Mutating a minibinder against a Microvirga DUF1236 protein

The target is a DUF1236 domain-containing protein from Microvirga.

Target sequence: MKATMLAAATAVGLMAAVPAGAQTSVTTTTTETTGSITIAPEKRTVIRQRLSTAKPVTVKENVTVGWTVPETVELQTVPDTIVSDIPSVKGYSYFVYNDDVVLVDPKTRKVVTIVE

Starting binder: NPLEMMMIIIIRRLIRIVRRMEIIITDIIMRRRRENEGRNNEEDERIERRLIMILEILMEIERILKRILRYLQ

The two are predicted to dock like this:
């Protein structure tokens, strides 16, 4: 059991080993095996401000990370103007749900993050 | 119920105020990044970390308000 905690500490140590990365605000696009992405707070605000005006989608299911979006939901591609500011969202699509911007991997149609 | 409706209106207004603060803080962060591009010093980094912390606090307040609003509706 304690050896498992050491492995977790090693992963955290990798993030700490990049202290100079404080000046590279977009280099830490961490892609986990969970099929989700992490977006910095100030970038989440930009996404919400620019994309939340799209026509909202109504679904009966609970929208969560990892949920497979039904083909009845029309996805819109993240514009290149946003990708230039936020490279981590390159290639993703989105829809608006309950005033949230839901980012979706168009190849799998799985939700990768929800910007509230 | 008039009381419940008044509470909903107040909470929606508070959410709107908090969202406006988030936009203002974000704009400050992004403008400072453009002005400081390529030339970061320790003072500018400290200021940015404080701005990001303020933004995170505002987002947490918004999440709480949205939870309360959802409960009332």
């Amino acid at each position: 059991m304690k050896a498992t905690m050491l492995a977790a500490a090693t992963a955290v140590g990798l993030m700490a080993a990049v202290p100079a990365g404080a000046q590279t605000s977009v280099t830490t696009t961490t892609t986990e095996t969970t099929g989700s992405i992490t977006i910095a707070p100030e970038k989440r605000t930009v996404i919400r401000q620019r994309l939340s005006t799209a026509k909202p989608v109504t679904v009966k299911e609970n929208v969560t990370v990892g949920w497979t979006v039904p083909e009845t939901v029309e996805l819109q591609t993240v514009p290149d103007t946003i990708v230039s500011d936020i490279p981590s969202v390159k290639g993703y699509s989105y829809f608006v749900y309950n005033d949230d911007v839901v980012l979706v991997d168009p190849k799998t149609r799985k939700v990768v993050t929800i910007v509230e | 119920n008039p009381l419940e409706m008044m509470m909903i209106i107040i909470i929606r207004r508070l959410i709107r105020i908090v969202r406006r603060m988030e936009i203002i803080i974000t704009d400050i962060i992004m403008r400072r990044r453009r002005e400081n591009e390529g030339r970061n010093n320790e003072e500018d980094e400290r200021i940015e970390r404080r701005l990001i912390m303020i933004l995170e606090i505002l987002m947490e307040i918004e999440r709480i308000l949205k939870r309360i609003l959802r409960y009332l509706q």

Nothing here comes from an assay: every structure and every effect on binding is a model's prediction.

Trial 1. What is the predicted verdict on L55P, in the binder's second helix?

Result: Strongly detrimental compared with the reference, meaning the best design so far, here the starting binder. Binder L55 rests against target P41 and E42, whereas the proline variant cannot be placed on the target with confidence. Proline lacks both leucine's reach and a backbone amide hydrogen, so it probably costs the packing and disturbs the helix.

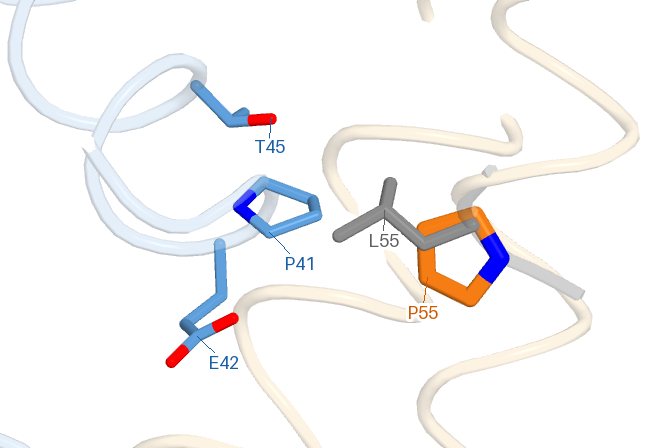
L55P is shown with target P41, E42 and T45, with the old side chain gray, the new one orange and target residues blue. Dashes in these pictures mark polar contacts in a single prediction; a bond that most other predictions lack is treated as absent in the text.

Trial 2. Would the K66S variant, also altered in the second helix, be predicted to bind less well than the reference?

Result: Yes, far less well. Binder K66 forms a salt bridge with target D100, and with serine there is no reliable model of the complex. A short, uncharged side chain cannot replace that bridge, which may help hold the binder in position.

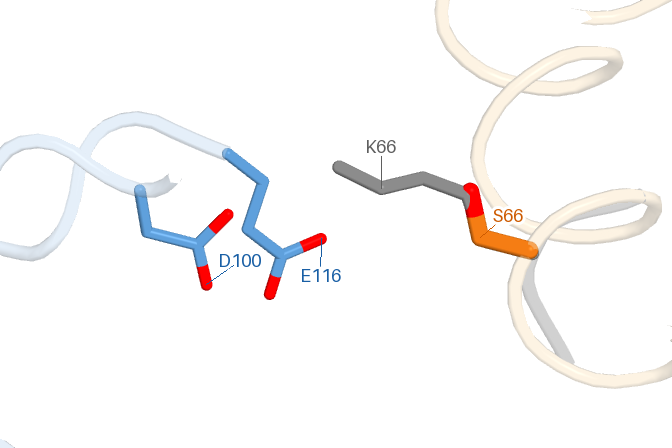
K66S is shown with target D100 and E116.

Trial 3. Does N40H, in the binder's loop, leave predicted affinity intact?

Result: Yes, it is essentially intact. Neither asparagine nor histidine keeps a lasting contact with the target. Neutral mutations are not carried forward, so the reference stands.

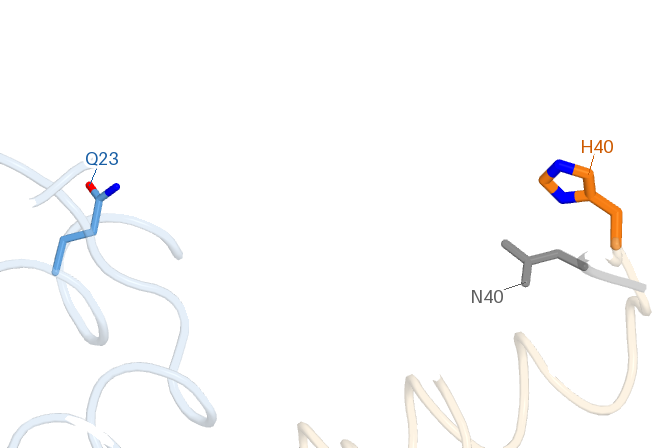
N40H is shown with target Q23.

Trial 4. Might M59Q, in the second helix, be expected to make the binder bind more poorly?

Result: No; it should bind better, and it becomes the reference. Methionine only packs against target P41. Glutamine keeps that packing and adds hydrogen bonds to the P41 backbone and to target R44 and T45. Its amide seems to suit this polar patch, even though binder R63 now lies near the similarly positive R44.

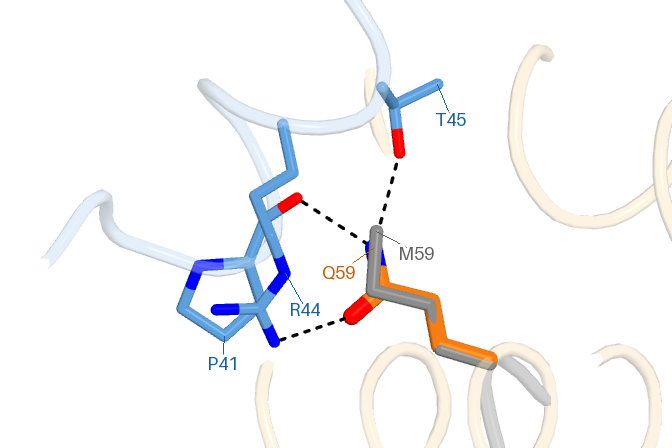
M59Q is shown with target P41, R44 and T45.

Trial 5. Should we expect R19V, in the first helix, to boost binding?

Result: No, expect a steep decline. Binder R19 sits close to target R48, positive against positive. Valine removes that charge but hardly reaches R48. Meanwhile binder K66 comes near R48, and binder Q59 loses its hydrogen bond to target R44. Removing an apparent repulsion is not sufficient here.

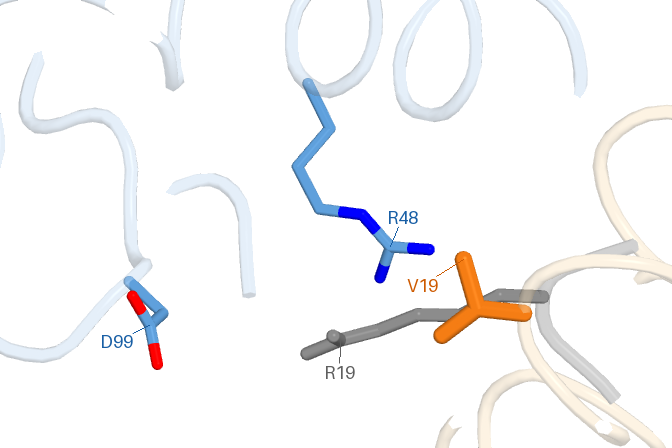
R19V is shown with target R48 and D99.

Trial 6. What is the predicted verdict on R19Y, at the same position?

Result: Beneficial, so the reference becomes R19Y/M59Q. Tyrosine also removes the positive charge, but unlike valine it packs against target R48. A broad aromatic ring is a good partner for arginine, which plausibly explains the difference. Binder K66 approaches R48 here too, so that approach alone is unlikely to explain valine's decline.

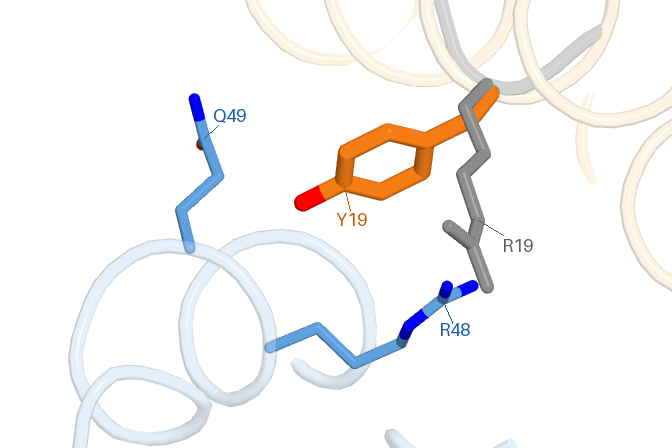
R19Y is shown with target R48 and Q49.

Trial 7. Would I23T, in the first helix, give a variant predicted to bind less well than the reference?

Result: Yes, less well. Binder I23 leans on target Q49, while threonine only grazes Q49 and T45. The smaller side chain appears to give up packing without gaining a polar interaction in return.

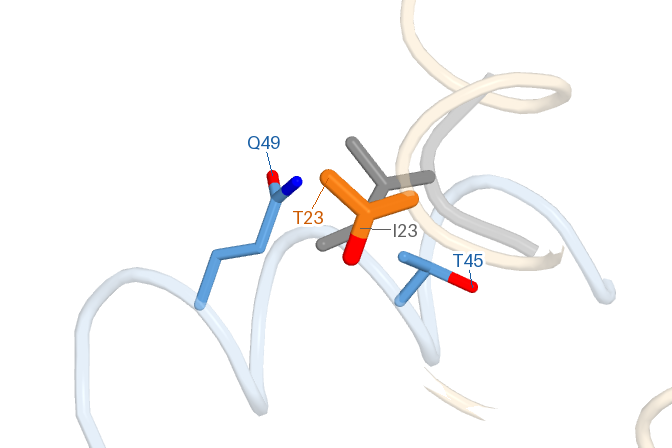
I23T is shown with target T45 and Q49.

Trial 8. Does I54Y, in the second helix, leave the computed affinity intact?

Result: Yes, it is about the same. Neither isoleucine nor tyrosine engages the target consistently, so the added ring presumably has nothing to work with.

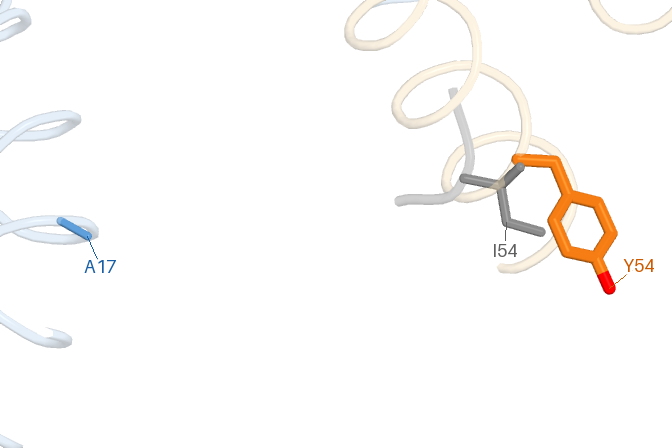
I54Y is shown with target A17.

Trial 9. Might the Y19M variant, changed in the first helix, be expected to bind more poorly?

Result: Yes, much poorer binding is expected. The packing of binder Y19 against target R48 dwindles to a glancing touch. Both short valine and long, flexible methionine fare badly here, suggesting that the ring's shape matters more than hydrophobicity alone.

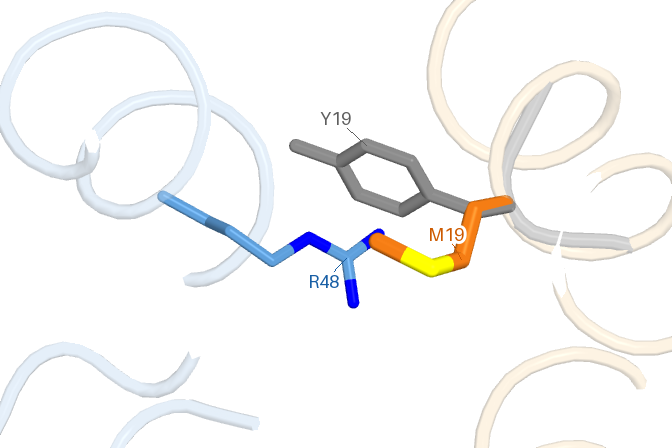
Y19M is shown with target R48.

Trial 10. Should we expect L72S, near the end of the second helix, to boost binding?

Result: No, expect little change. The position goes from hydrophobic to polar, but has no persistent target contact in either form.

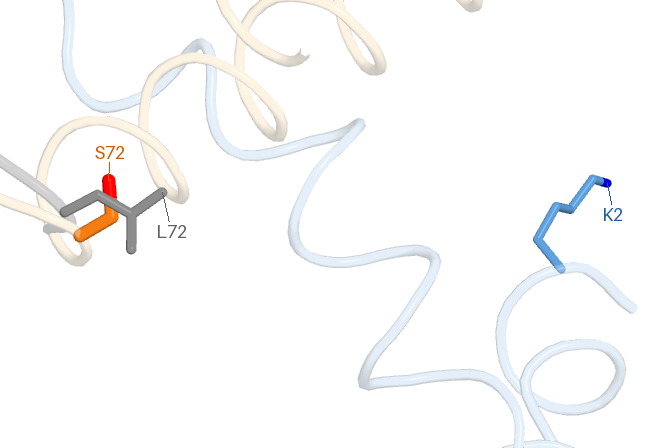
L72S is shown with target K2.

Trial 11. What is the predicted verdict on Q59I, in the second helix?

Result: Detrimental. Isoleucine still packs against target P41 but cannot make glutamine's hydrogen bonds to the P41 backbone and target T45. The binder shifts, and its R63 trades packing on target E116 for a salt bridge with it. Since glutamine outdoes both methionine and isoleucine, hydrogen bonding is its likely advantage.

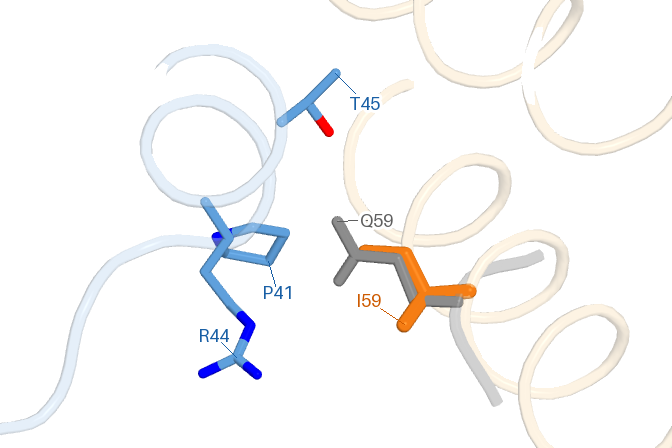
Q59I is shown with target P41, R44 and T45.

Trial 12. Would E22Q, in the first helix, give a variant predicted to bind less well than the reference?

Result: No, about as well. Binder E22 forms a salt bridge with target R48, whereas glutamine only brushes R48 and T45 as the binder repositions. The contacts do not explain why losing the bridge costs so little. E22 stays.

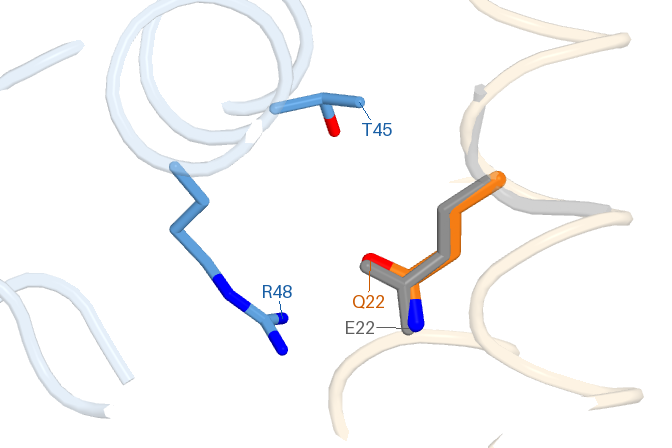
E22Q is shown with target T45 and R48.

Trial 13. Does I68M, late in the second helix, leave predicted affinity intact?

Result: Yes, it holds. One hydrophobic side chain replaces another, and neither has a stable target contact in this comparison.

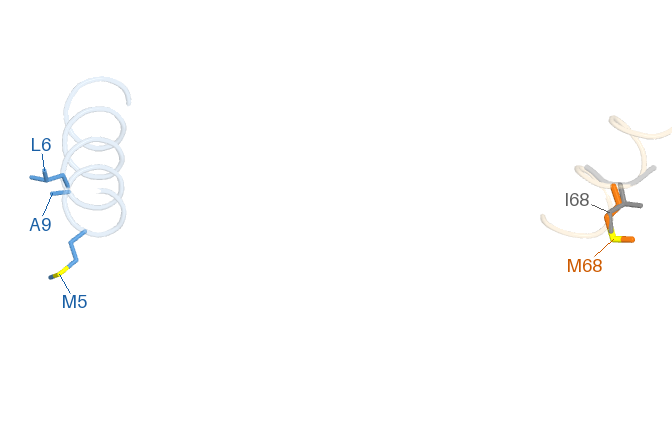
I68M is shown with target M5, L6 and A9.

Trial 14. Might M7L, early in the first helix, be expected to weaken binding?

Result: No; binding should be similar. The exchange is conservative, and neither methionine nor leucine stays in touch with the target.

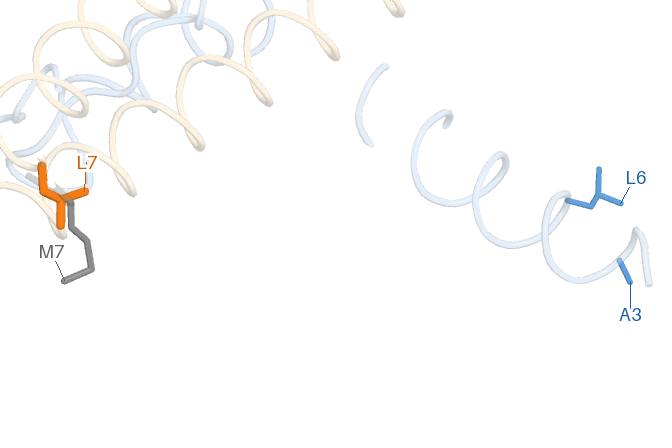
M7L is shown with target A3 and L6.

Trial 15. Should we expect I61Y, in the second helix, to boost binding?

Result: No, expect no real change. Neither side chain holds a contact with the target, although neighboring binder E62 does. Successive residues in a helix point in different directions, so adjoining the interface need not mean contributing to it.

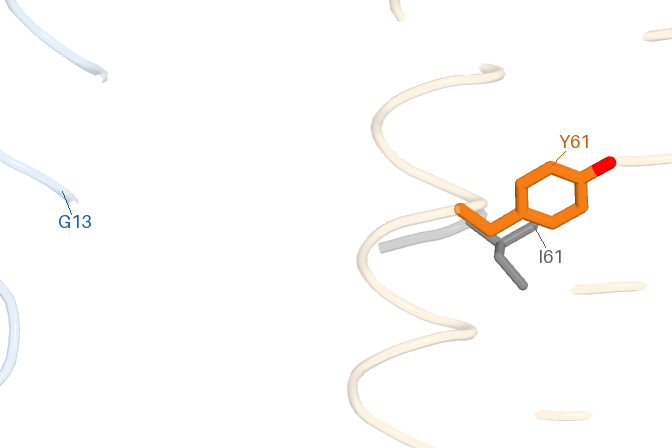
I61Y is shown with target G13.

Trial 16. What is the predicted verdict on E62T, one residue further along?

Result: Beneficial, making R19Y/M59Q/E62T the reference. Binder E62 forms a salt bridge with target R48, while threonine merely skims target E116. The binder settles differently, and its K66 no longer lies near R48. Relief of that repulsion may help, as may removing a negative charge near E116, but threonine's own faint contact does not account for the gain.

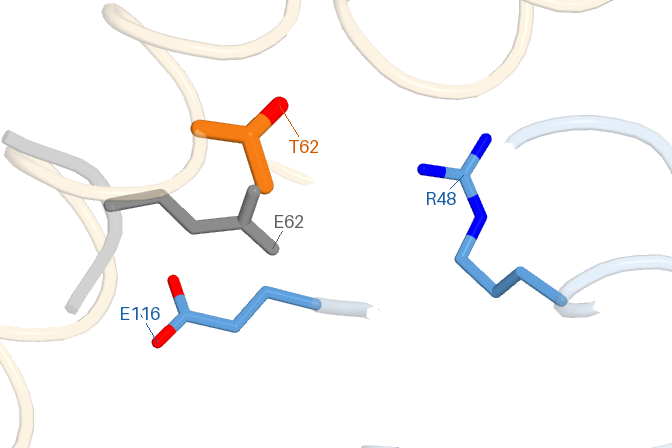
E62T is shown with target R48 and E116.

Trial 17. Would the loop mutation N40H, made in this new reference, be predicted to weaken binding?

Result: No, the variant should bind about as well. The binder's placement changes, but position 40 again has no dependable target contact with either side chain.

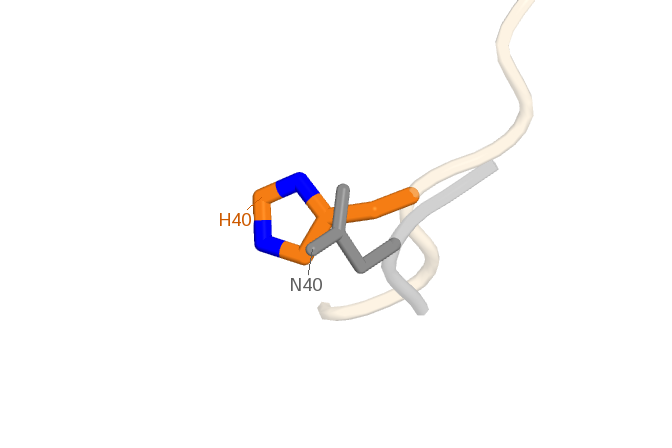
N40H is shown with no target residue close enough to draw.

Trial 18. Does E22V, in the first helix, leave predicted affinity intact?

Result: No, it drops. Valine gives up the salt bridge with target R48 and packs against target T45 as the binder moves. Glutamine is tolerated in trial 12, so this position may simply prefer a polar side chain. Alternatively, the bridge may matter more now that binder E62 is gone; the two trials have different references and cannot settle this.

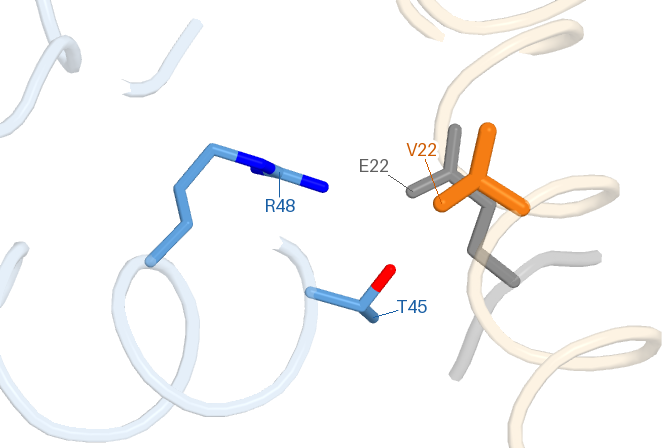
E22V is shown with target T45 and R48.

Trial 19. Should we expect I23D, in the first helix, to boost binding?

Result: Yes, a boost is predicted, and the mutation is kept. In place of isoleucine's packing against target Q49, aspartate makes a hydrogen bond to Q49 and a salt bridge with target R48. Target E116 also gains packing from binder K66 and a salt bridge from binder R70. Given threonine's decline, the benefit probably comes from these specific interactions and not from polarity in general.

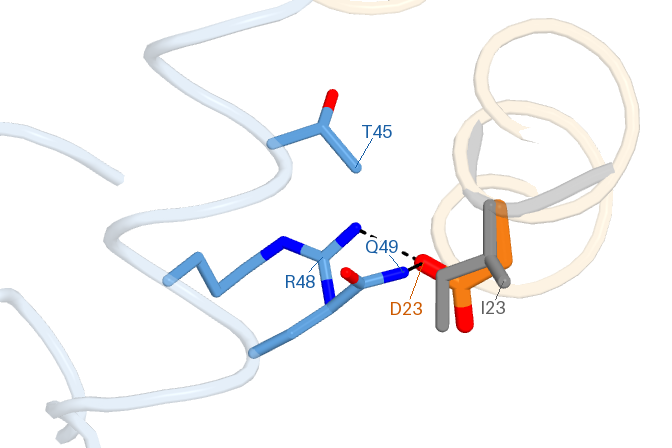
I23D is shown with target T45, R48 and Q49.

The best design overall is R19Y/I23D/M59Q/E62T. It is predicted to bind far better than the starting binder, and its interface is modelled with confidence.

Final binder: NPLEMMMIIIIRRLIRIVYRMEDIITDIIMRRRRENEGRNNEEDERIERRLIMILEILQEITRILKRILRYLQ

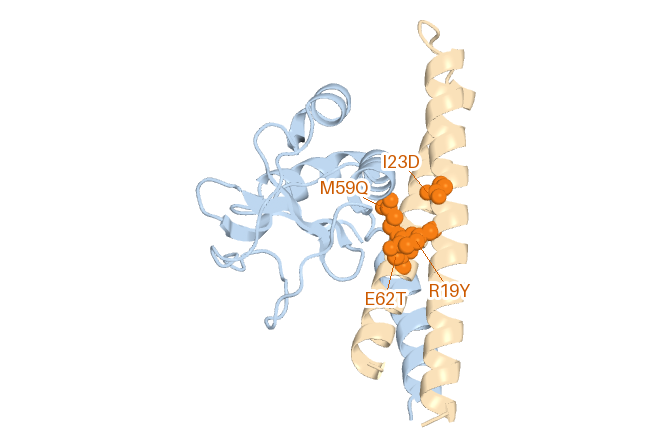
The final complex is shown with the target pale blue, the binder pale orange and the side chains of R19Y/I23D/M59Q/E62T as orange spheres.

Against this target, the predictions favor a binder whose two helices engage the target's helical stretch from P41 to Q49. On the first helix, they favor tyrosine at 19 to pack against target R48, aspartate at 23 to pair with R48 and Q49, and glutamate, or perhaps another polar residue, at 22. On the second, they favor glutamine at 59 to hydrogen-bond with the target's P41 backbone and T45, leucine at 55 against target P41 and E42, lysine at 66 to reach target D100, and threonine over glutamate at 62. Binder T26, M30 and R33 also contact target E42, though no trial tests them.

The predictions argue against proline at 55, serine at 66, valine or methionine at 19, threonine at 23, and nonpolar replacements at 22 or 59. Mutations at positions without a lasting target contact make little difference. They also caution against judging a salt bridge in isolation: losing one to target R48 accompanies better, similar or poorer predicted binding, depending on the mutation and the design around it.